Target: DUF1493 family protein from Sphingobacteriaceae

Target sequence: MRKLNDDLISFIKDEILDPEFEITADLSLEDDLGISGDDASEFILAFSKKFQINIEEFNFNDYFNSEPSLFTSSSKKELLTIGMLNNAIYEGKL

Starting minibinder sequence: MEEIEEYIEYLREALSELLRGLIQGEWNEEDLEYVKNMRDNAEELLRALEESGGDNEEIERILQKEIRKMDFVIEFLEEKIEEEQ

In silico complex, binder last:
């Protein structure tokens, strides 16, 4: 596992408004950080812009539910972790 | 009041679809004017509610959140359009 980029750590802390939260590679955006729905869409767009990451091949619906529903029972199929974001910075794509 | 709630649900659905389209690269320059117009209309409604003197705090809070999303989309689209020029 690559060491977490300090700029990524700062970006995440700003997005969750918690500068003392310990950021580790195995934390998931939705399950651990509570980033879902429209918030997840905004996060991914801001992440892509900040770090110049190509998201053309990113399958958002594999990781996040795009439908805000009162009776949502949908679960995401895969976890998007901070480690995966960190790798995307190195590779230039998510 | 049901008409305002229906309008707000329309806004939420339209914005969620726009955000998904931005992720997928499925946007065009006409989306910018569409969201700007939506924002203007939403802002006018918000001001009307604030000036009405009624107890509209929850609806105002929801509408303010949707306007914040519109501002995000507008800024994102303006930057993407400039980058592709």
């Amino acid at each position: 596992m690559r060491k977490l980029n300090d700029d990524l750590i700062s970006f995440i802390k700003d997005e969750i408004l918690d500068p003392e939260f310990e950021i580790t590679a195995d934390l998931s955006l939705e399950d651990d950080l509570g980033i879902s729905g429209d918030d997840a869409s905004e996060f991914i767009l801001a992440f892509s812009k900040k770090f110049q990451i190509n998201i053309e091949e990113f399958n958002f619906n594999d990781y996040f539910n795009s439908e805000p529903s009162l009776f949502t029972s949908s679960s995401k199929k895969e976890l998007l972790t901070i480690g995966m974001l960190n790798n995307a910075i190195y590779e230039g794509k998510l | 009041m049901e008409e305002i709630e229906e309008y707000i649900e329309y806004l939420r659905e339209a914005l969620s679809e726009l955000l998904r389209g931005l992720i997928q690269g499925e946007w065009n320059e006409e989306d910018l004017e569409y969201v700007k117009n939506m924002r203007d209309n939403a802002e006018e409604l918000l001001r009307a509610l604030e000036e009405s003197g009624g107890d509209n705090e929850e609806i105002e809070r929801i509408l303010q959140k949707e306007i914040r999303k519109m501002d995000f989309v507008i800024e994102f689209l303006e930057e993407k359009i400039e980058e592709e020029q």

All structures and outcomes below reflect a computational model's assessment of the interface, and none was measured in a laboratory.

## Candidate 1: L19K+E79Q

L19K+E79Q scores far below the starting design, which is the incumbent. In the incumbent, binder L19 on helix 1 lies against target D38, S41 and E42, and binder E79 on helix 3 forms a salt bridge with target K49. The candidate has no reliable modelled pose. Burying a charge at position 19 or losing the ion pair at 79 could each be responsible.

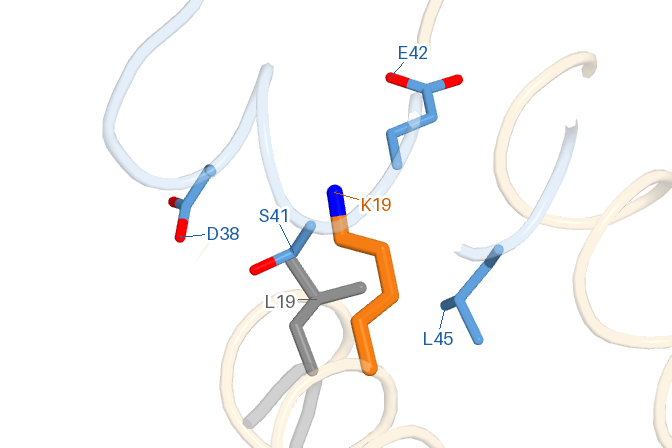
L19K beside target D38, S41, E42 and L45, with the old side chain in gray, the new one in orange and target residues in blue. These views use one predicted model apiece and draw its polar contacts as dashes; the text goes by what most predictions agree on, which may be fewer bonds.

## Candidate 2: S16T+Q24R

With S16T+Q24R, predicted binding is much weaker. On helix 1 of the incumbent, S16 hydrogen-bonds to target D38, while Q24 has no consistent partner. The mutated binder cannot be placed with confidence. Threonine retains a hydroxyl, so its extra methyl or the new charge at 24 may be at fault, but the contacts do not settle this.

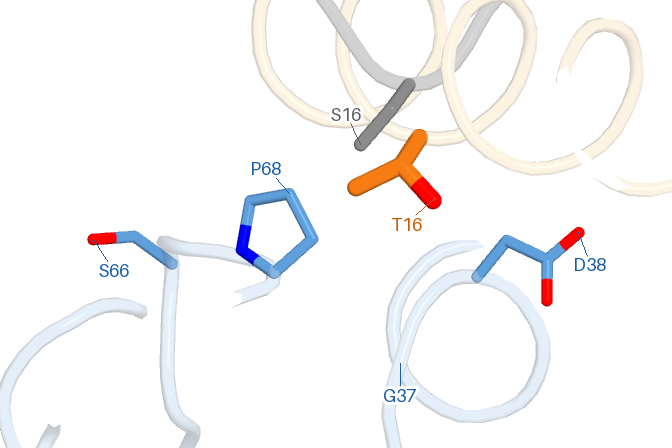
S16T with target G37, D38, S66 and P68.

## Candidate 3: R12K+L22Q

R12K+L22Q is predicted to destabilize the complex severely. Both positions are on binder helix 1, where R12 makes no lasting contact and L22 rests against target L45. The candidate's binding mode is uncertain. The likelier cause is the polar amide replacing a leucine in a hydrophobic contact, although that mutation is not tested alone.

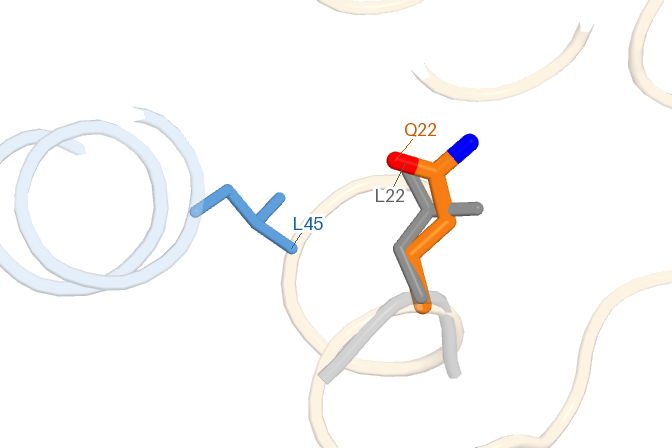
L22Q next to target L45.

## Candidate 4: S16R+L22W

Predicted affinity is far lower for S16R+L22W. The small binder serine that bonds to target D38 and the leucine that meets target L45 both become much bulkier, and no dependable pose emerges. Arginine could in principle pair with an aspartate, so the result may reflect a lack of room along helix 1.

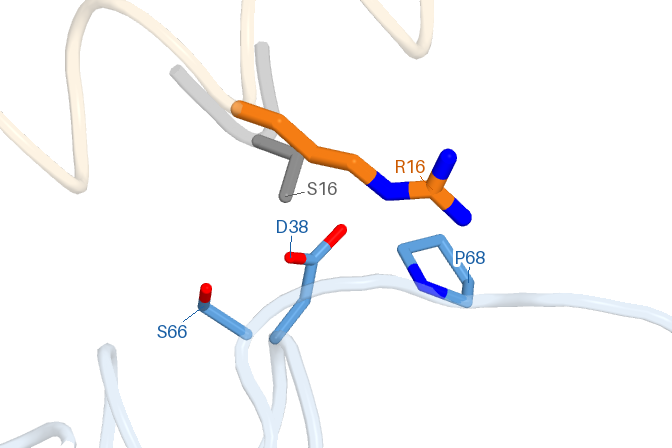
S16R, superimposed on the incumbent's pose, with target D38, S66 and P68.

## Candidate 5: N37D+E84Q

N37D+E84Q leaves predicted affinity about unchanged and is not carried forward. Binder positions 37 on helix 2 and 84 on helix 3 have no persistent target contact before or after mutation, which probably explains the tolerance. Elsewhere, binder I23 loses contact with target I44 at no evident cost.

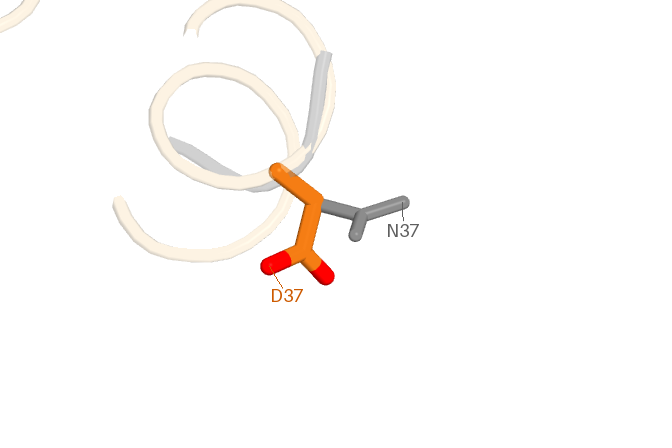
N37D, with no target residue near enough to be drawn.

## Candidate 6: K69E+E79K

K69E+E79K, a pair of charge reversals on helix 3, is expected to reduce affinity sharply. Binder K69 forms a salt bridge with target D38, whereas E69 sits close to the like charges of target D38, D39 and E42. Binder K79 still touches target K49 but cannot form the salt bridge that E79 does.

New contacts from binder R20 to target S66 and binder F72 to target A46 do not compensate. The binder's net charge is unchanged, which suggests that the placement of each charge is what matters.

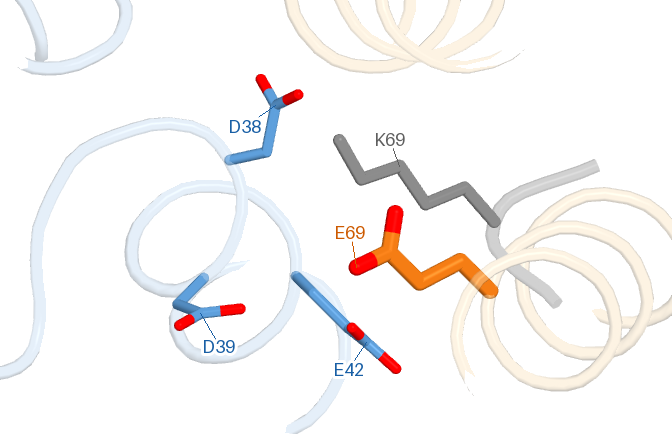
K69E with target D38, D39 and E42.

## Candidate 7: I23M+F76L

I23M+F76L scores far below the incumbent. Binder M23 meets the same target residues as I23 (S41, I44, L45 and F60), and binder L76 retains the contact of F76 with target L45. Elsewhere, binder S16 loses its hydrogen bond to target D38, and binder E79 no longer packs against target K49. Binder K69 and E75 gain salt bridges to target D39 and K49, respectively, and binder F72 reaches target A46.

These mixed changes do not explain so large a drop. Hydrophobic character alone may be insufficient, with side-chain shape mattering at one or both mutated positions.

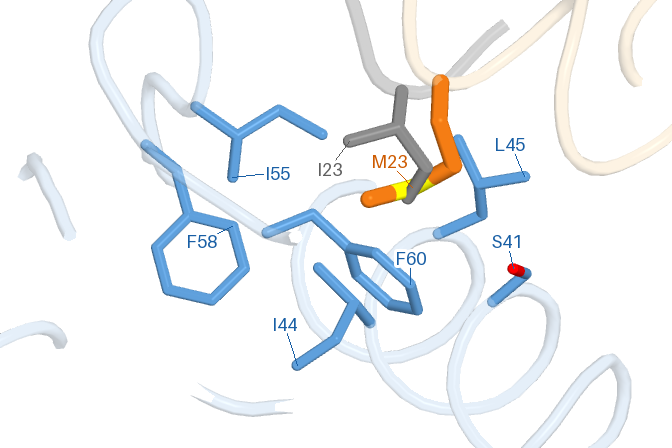
I23M among target S41, I44, L45, I55, F58 and F60.

## Candidate 8: F72M+E75L

For F72M+E75L, predicted binding is much weaker. On binder helix 3, F72 lies across target E42 and L45, while E75 has no regular partner in the incumbent. The candidate yields no trustworthy arrangement of the chains. A flexible methionine may substitute poorly for the flat ring, though removing the charge at 75 could also contribute.

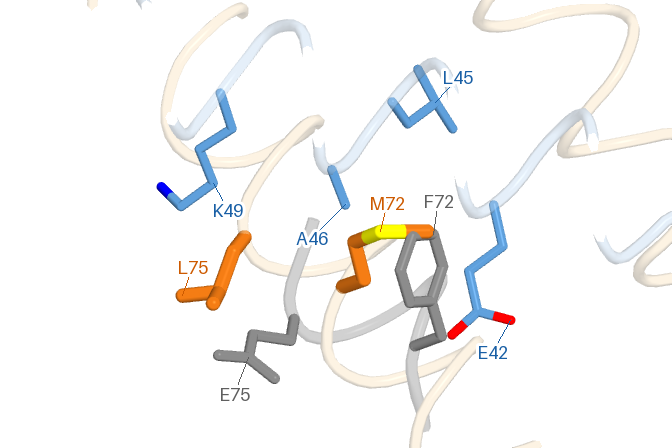
F72M+E75L with target E42, L45, A46 and K49.

## Candidate 9: L19F+R68M

L19F+R68M is predicted to destabilize the complex greatly. Both original binder residues engage target E42, L19 through packing and R68, on helix 3, through a salt bridge. The new contacts cannot be assigned reliably. Methionine cannot supply the ion pair, and phenylalanine may fit poorly where leucine meets the target helix.

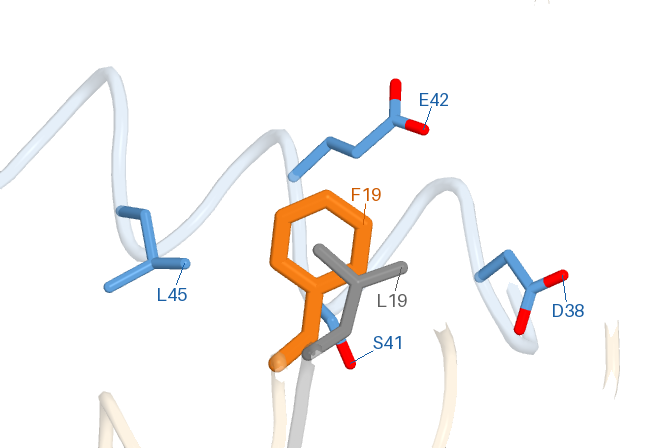
L19F beside target D38, S41, E42 and L45.

## Candidate 10: I23R+E79T

Predicted affinity is lower with I23R+E79T. Binder R23 keeps the contacts with target S41, L45 and F60 and adds a hydrogen bond to S41, but no longer touches I44. Binder T79 stays against target K49, with a hydrogen bond replacing the salt bridge. Binder K65 gains an ion pair with target D39, and binder F76 reaches target K49.

The aliphatic stem of arginine may partly stand in for isoleucine. Together with the new contacts, this could explain why the loss is milder than the earlier ones.

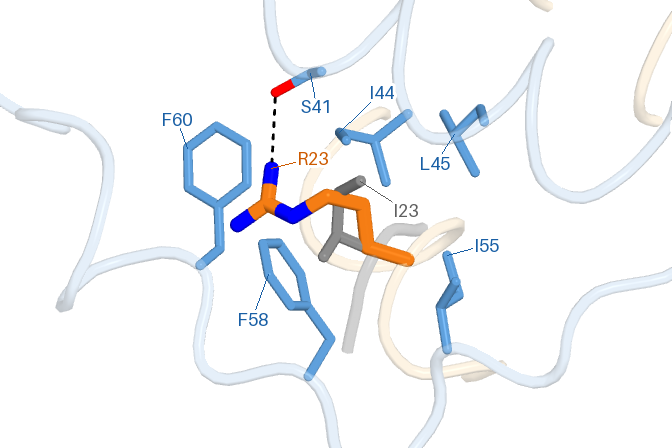
I23R among target S41, I44, L45, I55, F58 and F60.

## Candidate 11: L22V+R68Y

L22V+R68Y is expected to reduce affinity by a wide margin. The binder's position on the target becomes uncertain. Valine is hydrophobic but may be too short to reach target L45 as binder L22 does, and tyrosine lacks the charge that pairs binder R68 with target E42.

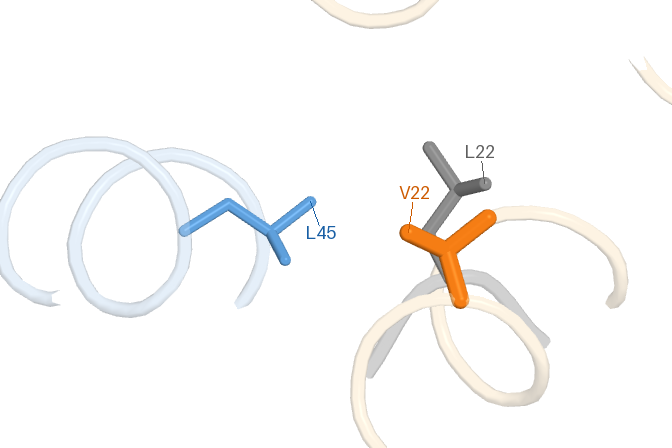
L22V next to target L45.

## Candidate 12: F72Y+F76M

F72Y+F76M scores far below the incumbent. The original phenylalanines sit one turn apart on binder helix 3, and both press against target L45. No well-defined complex is predicted after mutation. The added hydroxyl at 72 may be hard to accommodate near target E42, or the ring at 76 may be needed to cover the leucine.

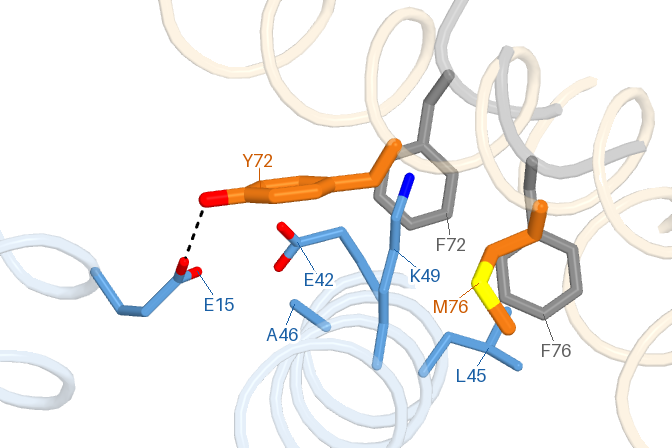
F72Y+F76M with target E15, E42, L45, A46 and K49.

## Candidate 13: K69Y+F76M

K69Y+F76M makes predicted binding much weaker. It removes the binder charge that pairs with target D38 and a ring that contacts target L45, leaving the pose unresolved. F76M also appears in candidate 12, which casts suspicion on it, but each time another interface mutation accompanies it.

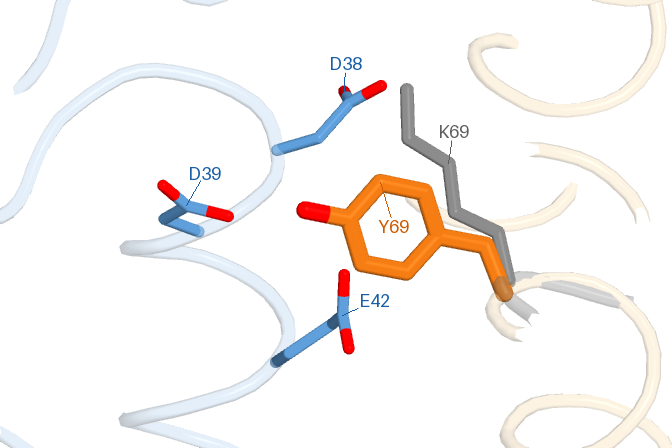
K69Y, superimposed on the incumbent's pose, with target D38, D39 and E42.

## Candidate 14: S16N+I23V

With S16N+I23V, predicted affinity is far lower. Binder N16 touches target D38 without the hydrogen bond that S16 makes. The shorter binder V23 retains target L45 and F60 but loses S41 and I44.

Binder L19 and K69 also stop packing against target D38, as does binder E79 against target K49, although binder F72 gains target A46. The pattern suggests a loosening that spreads beyond the mutated positions.

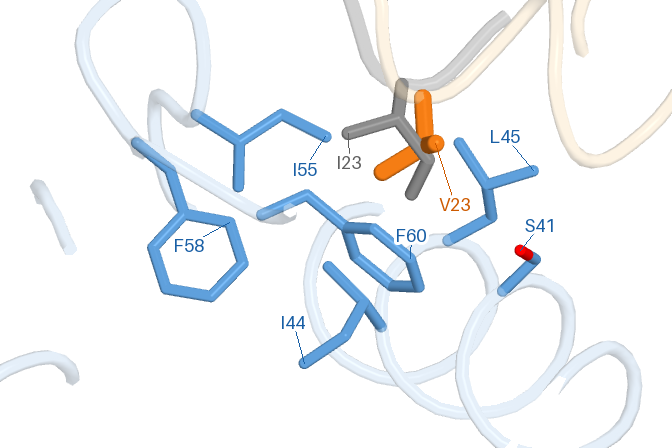
I23V among target S41, I44, L45, I55, F58 and F60.

## Candidate 15: L19S+F72H

L19S+F72H is predicted to destabilize the complex severely. In the incumbent, L19 and F72 together cover target D38, S41, E42 and L45, whereas the candidate cannot be positioned reliably. Both replacements are smaller and more polar, so a loss of hydrophobic packing is a plausible cause.

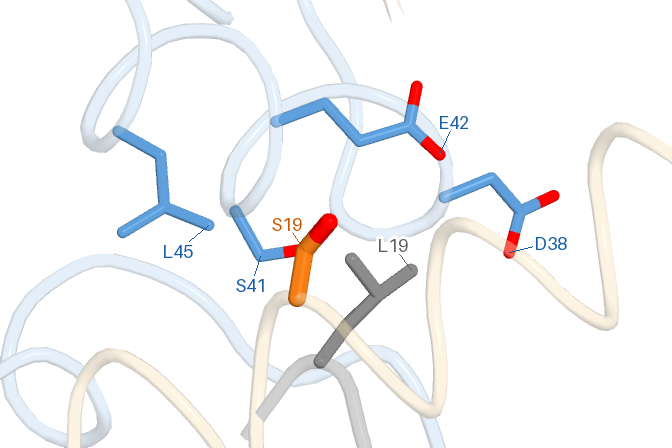
L19S beside target D38, S41, E42 and L45.

## Candidate 16: R20Y+K69R

R20Y+K69R is expected to enhance affinity, and the candidate becomes the incumbent. On binder helix 1, R20 only grazes target S66, whereas Y20 lies against target F60 and N61 and hydrogen-bonds to N61. On helix 3, binder K69 pairs only with target D38, while R69 forms salt bridges with D38, D39 and E42 and packs against D38 and E42.

Tyrosine appears to extend the interface with a ring and a polar group, and the broad guanidinium of arginine seems well suited to a cluster of carboxylates. Because the mutations arrive together, neither can take sole credit.

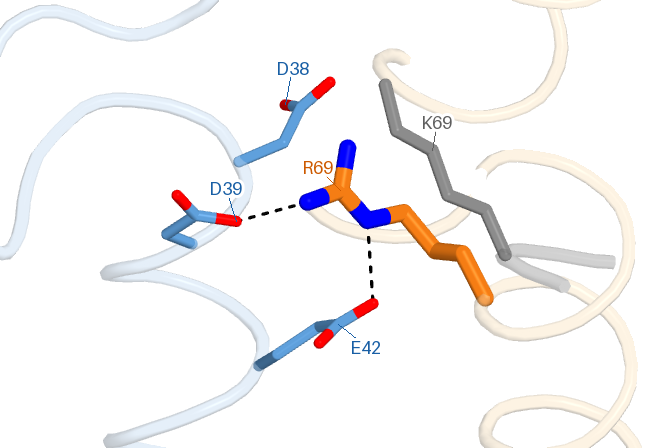
K69R with target D38, D39 and E42.

## Candidate 17: V73I+E79D

V73I+E79D, added to R20Y+K69R, scores above the incumbent and replaces it. Binder position 73 on helix 3 has no sustained target contact as either valine or isoleucine. Binder D79 preserves the packing and salt bridge that E79 makes with target K49, and binder R69 stops packing against target E42 while keeping their ion pair.

The contacts do not account for the gain. Isoleucine might improve packing within the binder, or the shorter aspartate might hold its charge in place with less flexibility.

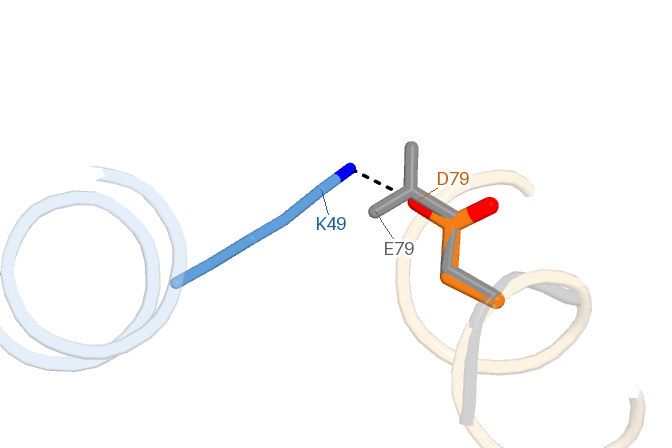
E79D next to target K49.

## Candidate 18: L19Y+Y20R

Predicted binding is much weaker for L19Y+Y20R, and the incumbent stands. Its L19 contacts target D38 and S41, and its Y20 engages target F60 and N61, but the candidate has no credible pose. Restoring arginine at 20 presumably gives up the tyrosine's contacts. Since the starting design adopts a defined pose with R20, the larger residue at 19 is the likelier source of the disruption.

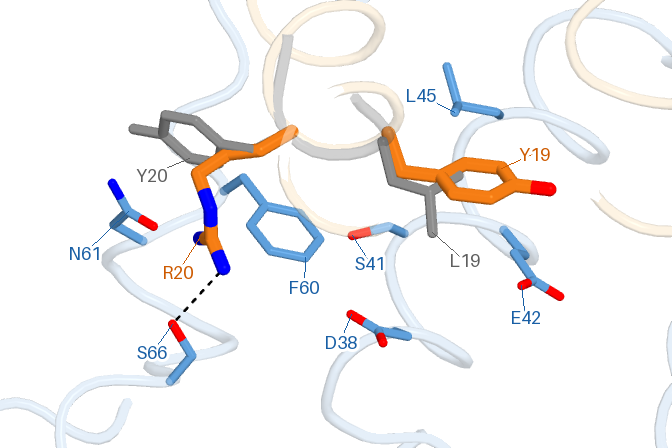
L19Y+Y20R with target D38, S41, E42, L45, F60, N61 and S66.

## Final design and target preferences

The best design overall is candidate 17, which carries R20Y+K69R+V73I+E79D. It has higher predicted affinity than the starting design and a confidently modelled interface.

Final sequence: MEEIEEYIEYLREALSELLYGLIQGEWNEEDLEYVKNMRDNAEELLRALEESGGDNEEIERILQKEIRRMDFIIEFLEDKIEEEQ

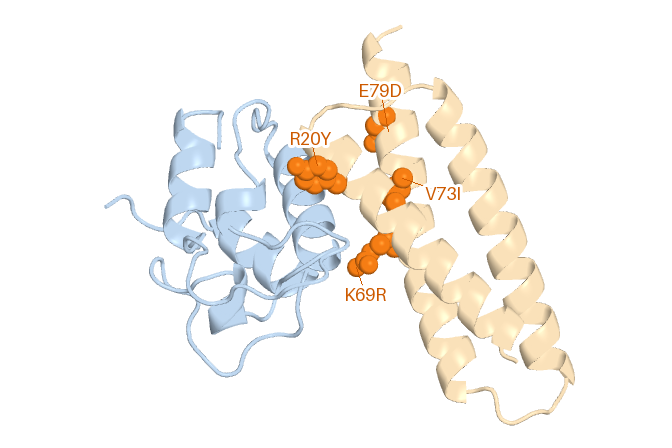
The whole final complex, with the target in pale blue, the binder in pale orange and the side chains that differ from the start as orange spheres.

The predictions favor a closely fitted hydrophobic center built from binder helices 1 and 3. Binder L22, I23, F72 and F76 surround target L45, with I23 also reaching target S41, I44 and F60, and binder L19 lying against target D38 and S41. At the edges, the preferred design has a small hydrogen-bonding serine at 16 for target D38 and a tyrosine at 20 for target F60 and N61.

They also favor complementary charges on either side of this center. Binder K65, R68 and R69 face the acidic patch of target D38, D39 and E42, while binder E75 and D79 pair with target K49.

Since every candidate carries paired mutations, preferences at single positions remain inferences. Within that limit, the predictions favor keeping leucine at binder positions 19 and 22, isoleucine at 23 and phenylalanine at 72 and 76. They argue against polar or differently shaped hydrophobic replacements at those positions, against enlarging residue 16, and against removing or reversing the charges at 68, 69 and 79.